Substitutions in a nanobody against a Vibrio Arm DNA-binding domain-containing protein

The target was an Arm DNA-binding domain-containing protein from Vibrio parahaemolyticus.

Target sequence: MTITERALKSKNNFPTDKPHQDLADGGGLLARFYKSGKISFCYRFRWQGKQAILTIGTYPQVSLKEAREVHREAKKMLARENEHPLLCTMEQA

Starting nanobody, numbered sequentially along its chain: QVQLQESGGGLVQPGGSLRLSCAASGLLLFLYRSSWYRQAPGKERELVATTDLAPSRAQYADSVKGRFTISRDNAKNTVSLQMNSLKPEDTAVYYCNLKPLLEGEDEEYWGQGTQVTVSS

This is the structural model for those sequences.
């Protein structure tokens, strides 16, 4: 299941006991729908053994296309750092 | 150890251009919101430009819109500020600032500052 422009433009019902609802686009990219009506694109991933959530930006200032491009670049950068952690390991000498 | 190093400041005539650069080590710039602040003598530090992962989120102080451009190079772990059409009013110490974009992270970082002087 992927995010669509229709889902982003529609108001959604929001469970009263939750601060937000998430709609997944795959690979850890999600659109987070807040009670306020704010929609943020986020990237959920594992980093240093823990779950991490990186904020990409707010719709519609950040478009769905842009969010997907940022997500692709984020995955590439993080994969490179995990395989070759030059920035972190070089500083511990 | 996290370190931010600004460069590119100097003396320039009105109408001139400068490009400031902030090089980060000890962290992945990609995980931070990048900002440039400035402080002129006798004034409070003010936000000049800010950006994060999405270039469309770049925001500028009204006094610099159309003249300054913030950009970042994630591969070089740097954020830059291109300053065109400089005015004497832009004279200040410029600071690089990084605020975390990861949920639950609170540590922000500041550079030591670089002087920009625009003299007629």
């Amino acid at each position: 299941m992927t995010i669509t422009e229709r889902a982003l433009k529609s108001k959604n019902n929001f469970p009263t006991d939750k601060p937000h609802q998430d709609l997944a686009d795959g690979g850890g990219l999600l659109a987070r729908f807040y009670k306020s009506g704010k929609i943020s694109f986020c990237y959920r991933f594992r980093w240093q053994g823990k779950q991490a959530i990186l904020t990409i930006g707010t719709y519609p200032q950040v478009s769905l296309k842009e969010a997907r491009e940022v997500h692709r670049e984020a995955k590439k950068m993080l994969a490179r750092e995990n395989e070759h952690p030059l920035l972190c390991t070089m500083e511990q000498a | 150890q996290v370190q931010l190093q600004e460069s590119g400041g100097g003396l320039v005539q009105p109408g001139g251009s400068l490009r400031l650069s902030c090089a980060a080590s000890g962290l992945l710039l990609f995980l931070y919101r990048s900002s440039w602040y400035r402080q002129a003598p006798g004034k409070e530090r003010e936000l000049v430009a800010t950006t994060d992962l999405a270039p469309s989120r770049a925001q500028y102080a009204d006094s610099v819109k159309g003249r300054f451009t913030i950009s970042r190079d994630n591969a070089k772990n740097t954020v830059s500020l291109q300053m065109n059409s400089l005015k004497p009013e832009d004279t200040a110490v410029y600071y690089c600032n990084l605020k975390p974009l990861l949920e639950g992270e609170d540590e922000e970082y500041w550079g030591q500052g670089t002087q920009v002087t625009v003299s007629s």

Every structure and binding outcome described here came from computation rather than experiment.

The first mutant, F30L in the binder's CDR1, likely left complex formation about unchanged. Phenylalanine had rested against target L54 and A74, whereas leucine lay along the target's helical residues A74, M77 and L78. One set of hydrophobic contacts seemed to compensate for the other, and the starting design remained the running best.

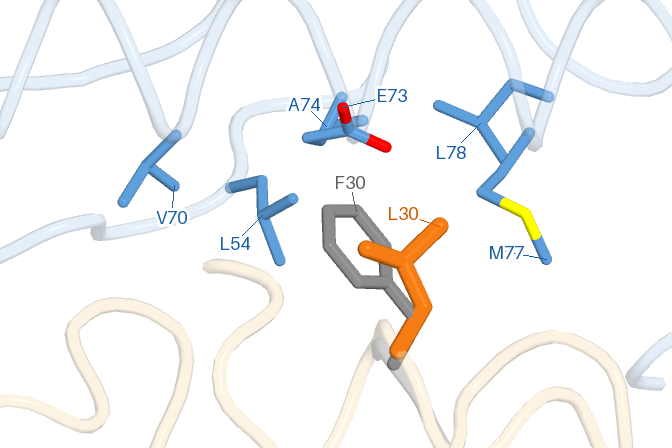
F30L, with the old side chain in gray, the new one in orange, and target residues including L54, A74, M77 and L78 in blue. Each close-up shows one of several predicted models, with close polar atoms joined by dashes; the text goes by what most predictions agree on, which may be fewer bonds.

Edited by G26Q, L28S and L102V, the binder was predicted to bind far less strongly. Binder L28 had lain against target W47, E81 and L87, but serine only grazed W47. In CDR3, valine met target K50 instead of F45 and L54, and the nanobody adopted a different pose. Position 26 made no lasting contact either way, so the loss of the leucines' nonpolar packing was the likelier cause.

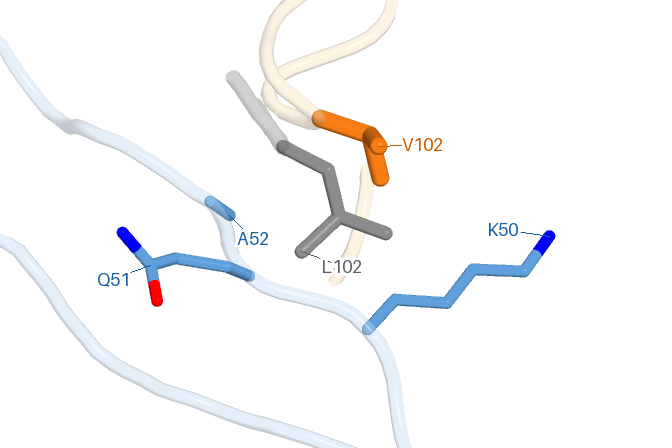
L102V near target K50, Q51 and A52, with the old binder laid onto the new pose.

The mutant combining L27Y, D52E, L101E and L102F was expected to show far weaker binding than the running best. Binder Y27 and E52 only skimmed the target. E101 kept its contact with target L54 and hydrogen-bonded to the T55 backbone, while binder F102 left target F45 and L54 for W47 and A52. CDR2 also lost some contacts with target E66. Charge beside a hydrophobic patch and a displaced residue 102 were both plausible costs.

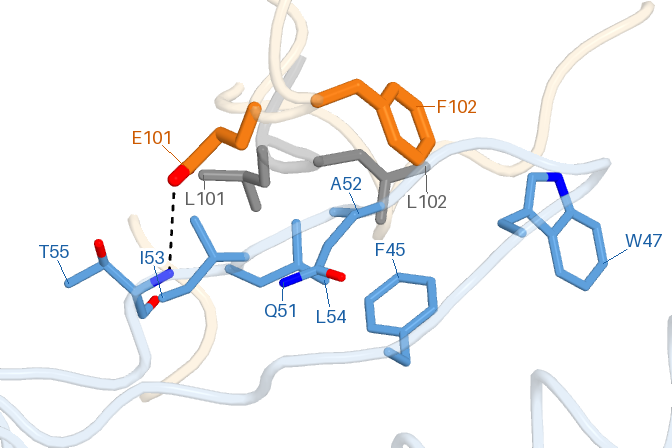
L102F and L101E near target F45, W47, A52, L54 and T55, with the old binder laid onto the new pose.

For G26D, P55G and R57T together, predicted affinity showed no real departure from the running best. Binder D26 reached target M90, and T57 met target Q61 in place of G57 and V62. Binder positions 54, 55 and 56 each gave up a contact with target E66. The gains and losses may have balanced, and none of these substitutions was retained.

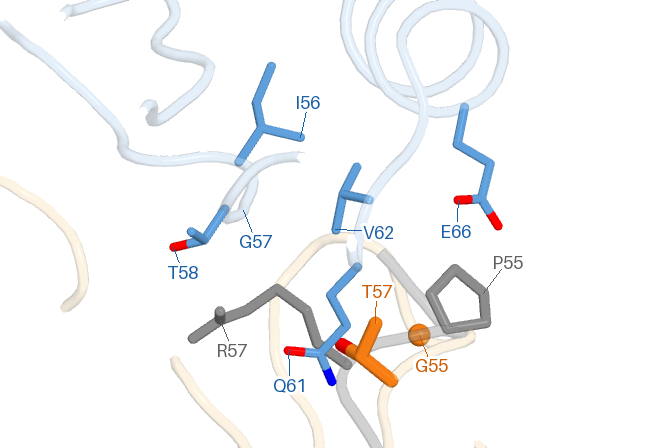
R57T and P55G beside target G57, Q61, V62 and E66.

The L28T, S56G and L101M substitutions reduced modelled affinity. Threonine merely brushed target W47 and E81, and glycine lost the hydrogen bonds from binder S56 to target Q61 and E66. Binder M101 formed a backbone hydrogen bond with target T55, but the pose shifted, perhaps because CDR1 and CDR2 had been loosened at once.

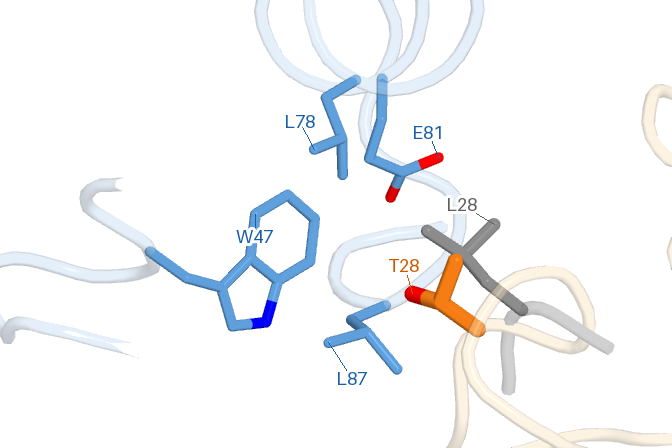
L28T beside target W47, L78, E81 and L87.

E103I, in CDR3, was predicted to favor complex formation, and this mutant became the running best. Isoleucine gave up the glutamate's salt bridge to target R32 but kept the packing and backbone hydrogen bond with target I53. Binder L101 gained a backbone hydrogen bond to target T55, while binder R57 lost touch with target G57. A beta-branched, nonpolar residue probably suited pairing with this target strand, and a salt bridge often repays little of the cost of desolvating its charges.

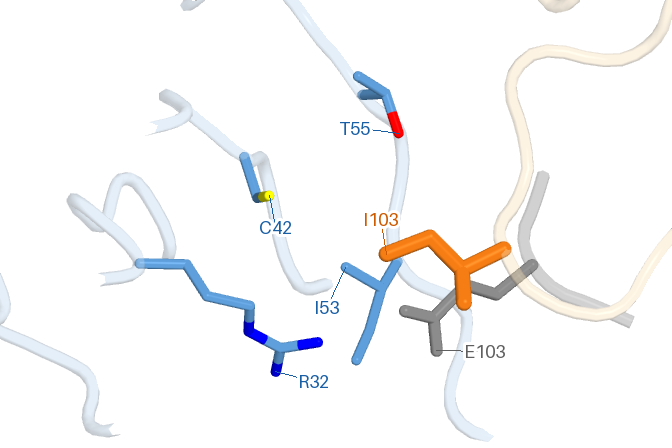
E103I among target R32, C42, I53 and T55.

With F30I, S34A and R57T added, the binder was expected to bind more strongly, and all three were carried forward. Binder I30 covered target A74, M77 and L78, where phenylalanine in the running best had reached only A74. Binder A34 made no lasting contact and T57 only light ones. Binder L31 gained target W47 and L78, and binder A54 formed a backbone hydrogen bond with target I56. Fuller CDR1 packing was a plausible reason, although no substitution could be credited alone.

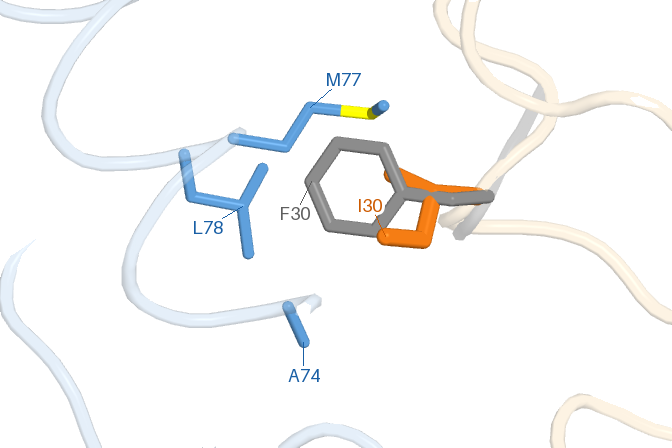
F30I beside target A74, M77 and L78.

The mutant carrying L28I, I30V, L31I and L101K was predicted to bind far more weakly than the running best. CDR1 remained on the hydrophobic surface around target W47 and L78, with its contacts redistributed. Binder K101 leaned on target L54 but lost the backbone hydrogen bonds to T55. Those from binder I103 to target I53 and from binder A54 to target I56 also disappeared, which suggested that disrupted strand pairing was a major cost.

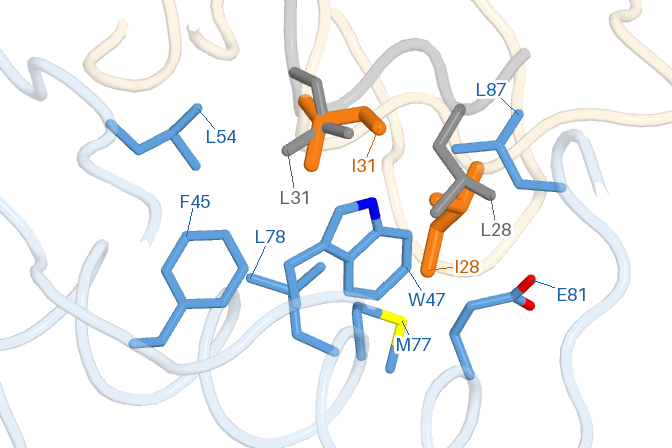
L28I and L31I among target W47, L54, M77, L78 and E81.

For L28P, D52G, P100S and E105D, computed affinity improved, and this mutant became the running best. Binder P28 kept the leucine's contacts with target W47, E81 and L87 and added C88. Binder I30 and framework N74 both engaged target E73, although CDR2 lost contacts with target I56. The other three new residues had no stable contact with the target. Proline may have stiffened CDR1 in a suitable shape, but the others could have acted through loop conformation.

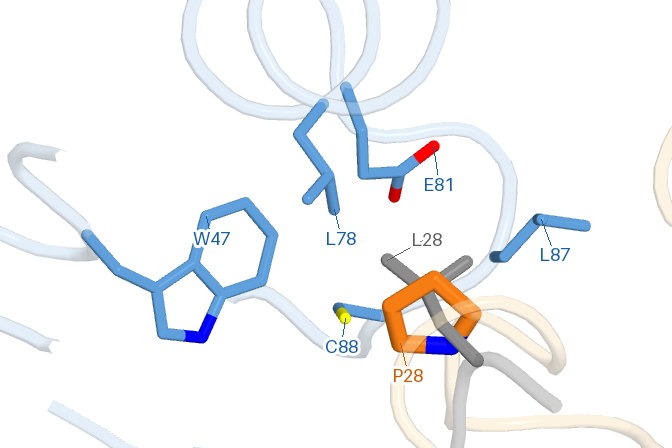
L28P among target W47, E81, L87 and C88.

The L53G, P55L and L101V substitutions greatly reduced predicted affinity. The mutant could not be placed reliably on the target, so its contacts offered no explanation. In the running best, binder L53 had packed against target L54 and V70, which a glycine had no side chain to do, and binder L101 had paired with target T55.

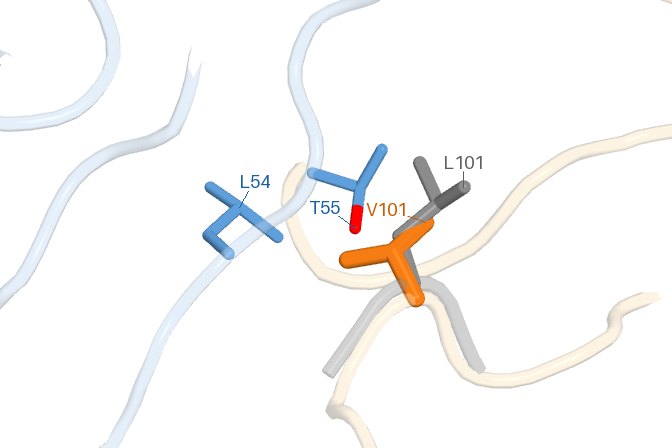
L101V near target L54 and T55, with the mutant laid onto the earlier design's pose.

I30Y, L53W and S56Y together were predicted to strongly disfavor complex formation. Again no dependable binding mode emerged. Large aromatic rings replaced the binder residues that had fitted against target A74 and M77, against L54 and V70, and against Q61 and E66. Crowding was possible, but it could not be traced to any one site.

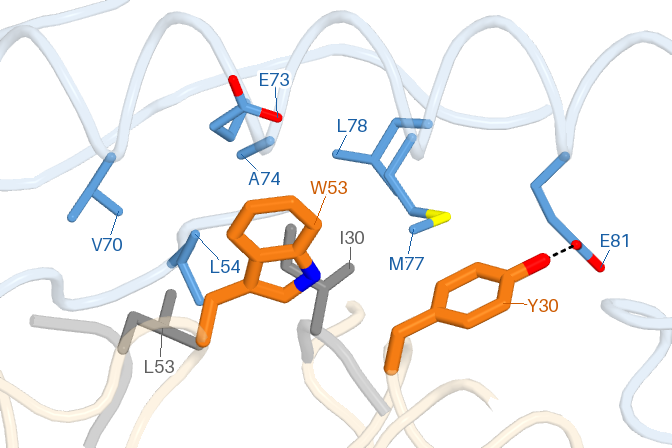
I30Y and L53W with target L54, V70, A74, M77 and L78.

Edited by L31E alone, the binder was expected to bind less strongly. Leucine had nestled among target W47, L54 and L78. Glutamate lost those contacts and put its negative charge close to target E81, while binder P28 slipped from target W47 and C88. Lost hydrophobic burial and charge repulsion probably both contributed.

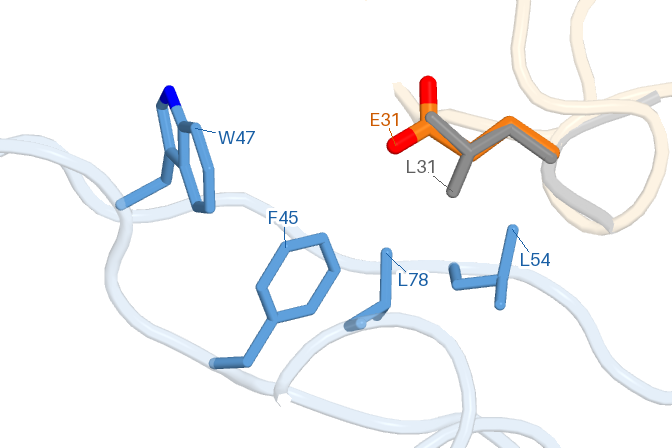
L31E among target F45, W47, L54 and L78.

The mutant with L53I, L101I and L102Y showed far weaker modelled binding than the running best. Binder I53 kept target V70 but exchanged L54 for I56. Binder I101 lost the backbone hydrogen bonds to target T55, and binder Y102 traded target F45 for A52. Contacts with target E73 and M77 were also lost elsewhere. The new side chains were all largely hydrophobic, which suggested that shape mattered as well.

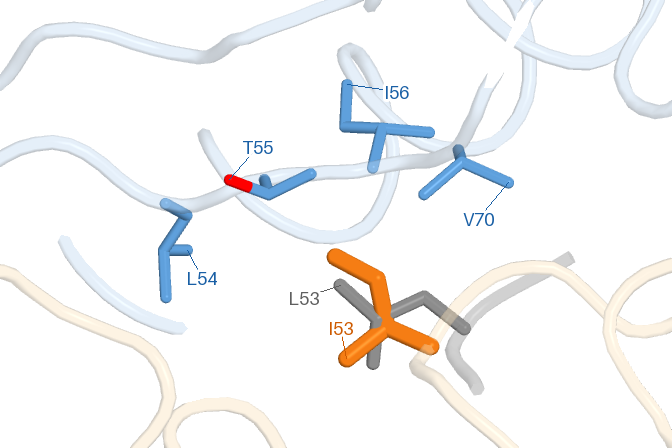
L53I beside target L54, T55, I56 and V70.

For I30W, predicted affinity stayed level with the running best, and isoleucine was kept. Tryptophan retained target A74, M77 and L78, left E73, and reached across to Y43, F45 and L54. Meanwhile binder P28 lost target C88 and binder L31 lost target L78. The site apparently had room for a large ring, but at some expense to neighboring contacts.

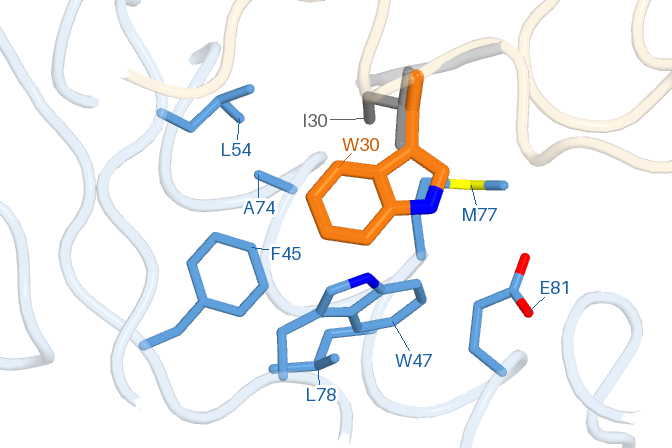
I30W among target F45, L54, A74, M77 and L78.

The P28L, I30F, T57S and I103E substitutions, three of them reversions, lowered computed affinity. Binder L28 met only target M77, abandoning the proline's site, and binder F30 exchanged target E73 and L78 for L54. Binder S57 stayed peripheral. E103 restored the salt bridge to target R32 without rescuing the mutant, consistent with the earlier result for E103I alone.

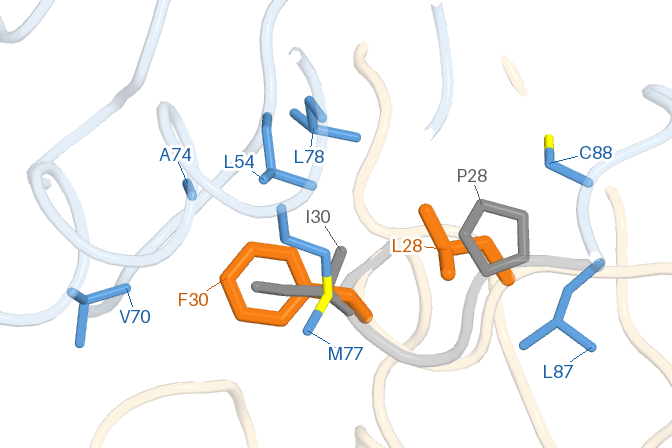
I30F and P28L near target L54, A74, M77, L87 and C88.

S56F, T57S, L102F and I103R were predicted to disfavor complex formation heavily. No trustworthy placement was found, leaving the cause uncertain. Phenylalanine could not supply the side-chain hydrogen bonds of binder S56, and an arginine at binder position 103 might have been repelled by target R32.

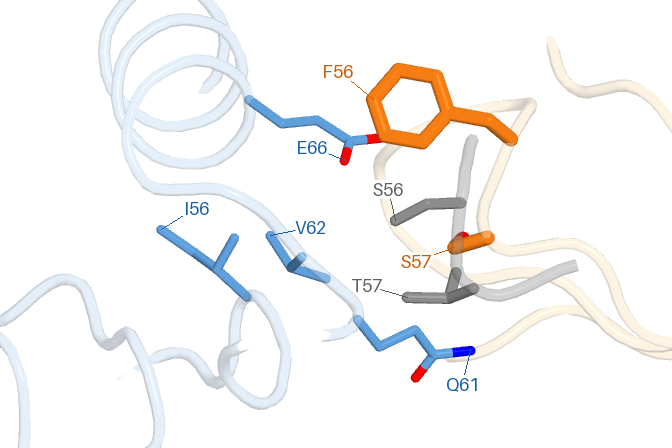
S56F and T57S near target I56, Q61, V62 and E66, with the mutant laid onto the earlier design's pose.

With T57G alone, the binder was expected to bind about as strongly, and threonine was retained. It had only grazed target I56, Q61 and V62, and glycine still brushed the latter two. Hydrogen bonds from binder S56 to the target Q61 backbone and from binder N74 to target E73 were lost, so neither they nor the threonine side chain appeared essential.

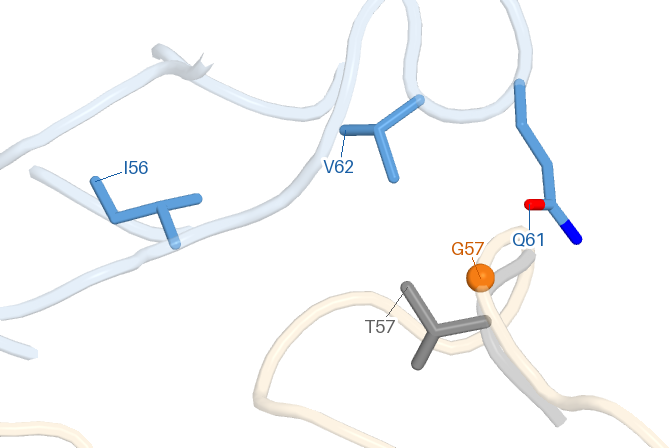
T57G beside target I56, Q61 and V62.

The mutant combining L27W, T57L, L101F and L102I was predicted to show far weaker binding than the running best. Binder W27 lay against target W47, Q48 and L87 but lacked the earlier backbone hydrogen bond to L87. Binder L57 packed against target Q61 and V62, and binder F101 kept part of the backbone bonding to target T55. Binder I102, however, only skimmed target F45 and L54, and binder L31 and L53 both lost target L54. Gains at the rim seemingly could not repay a loosened center.

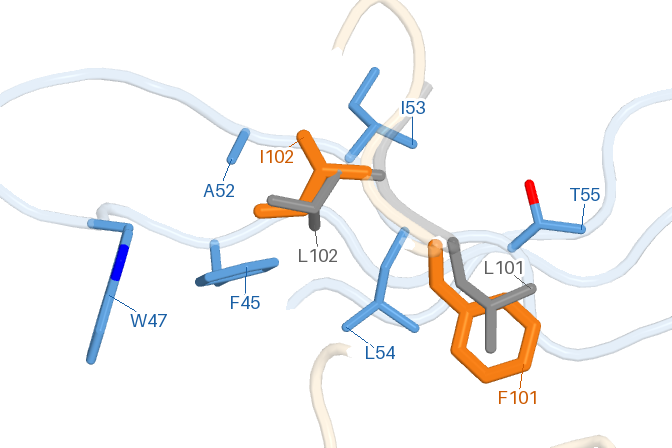
L102I and L101F near target F45, A52, I53, L54 and T55.

The best design overall carried L28P, F30I, S34A, D52G, R57T, P100S, E103I and E105D. Its predicted binding was far better than that of the starting nanobody, and its interface was modelled with confidence.

Final sequence: QVQLQESGGGLVQPGGSLRLSCAASGLPLILYRASWYRQAPGKERELVATTGLAPSTAQYADSVKGRFTISRDNAKNTVSLQMNSLKPEDTAVYYCNLKSLLIGDDEEYWGQGTQVTVSS

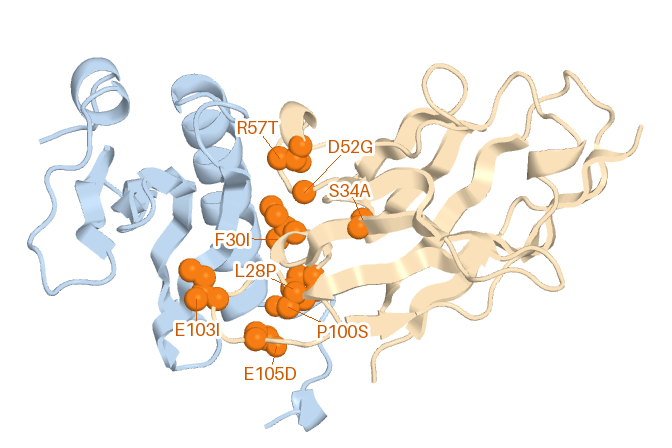
The whole final complex, with the target in pale blue, the binder in pale orange and the side chains that differ from the start as orange spheres.

The predictions favored a binder that covered the target's hydrophobic surface at F45, W47, L54 and L78 while pairing its backbone with the adjoining strand. In CDR3 this meant L101 hydrogen-bonded to target T55, L102 against target F45 and L54, and isoleucine rather than glutamate at 103 beside target I53. In CDR1 it meant a nonpolar leucine at 31 and a hydrophobic residue at 30, where size was flexible. Proline at 28, favored as part of a group, sat by target W47 and L87. In CDR2 the favored arrangement kept L53 against target L54 and V70, with the small binder residues A54 and S56 beside target E66, while position 57 needed no side chain.

The predictions argued against negative charge at binder position 31 and against trading central packing or strand pairing for peripheral contacts. Every mutant that replaced binder L53, S56, L101 or L102 also fared worse, so these residues were best left in place, although none was ever changed on its own.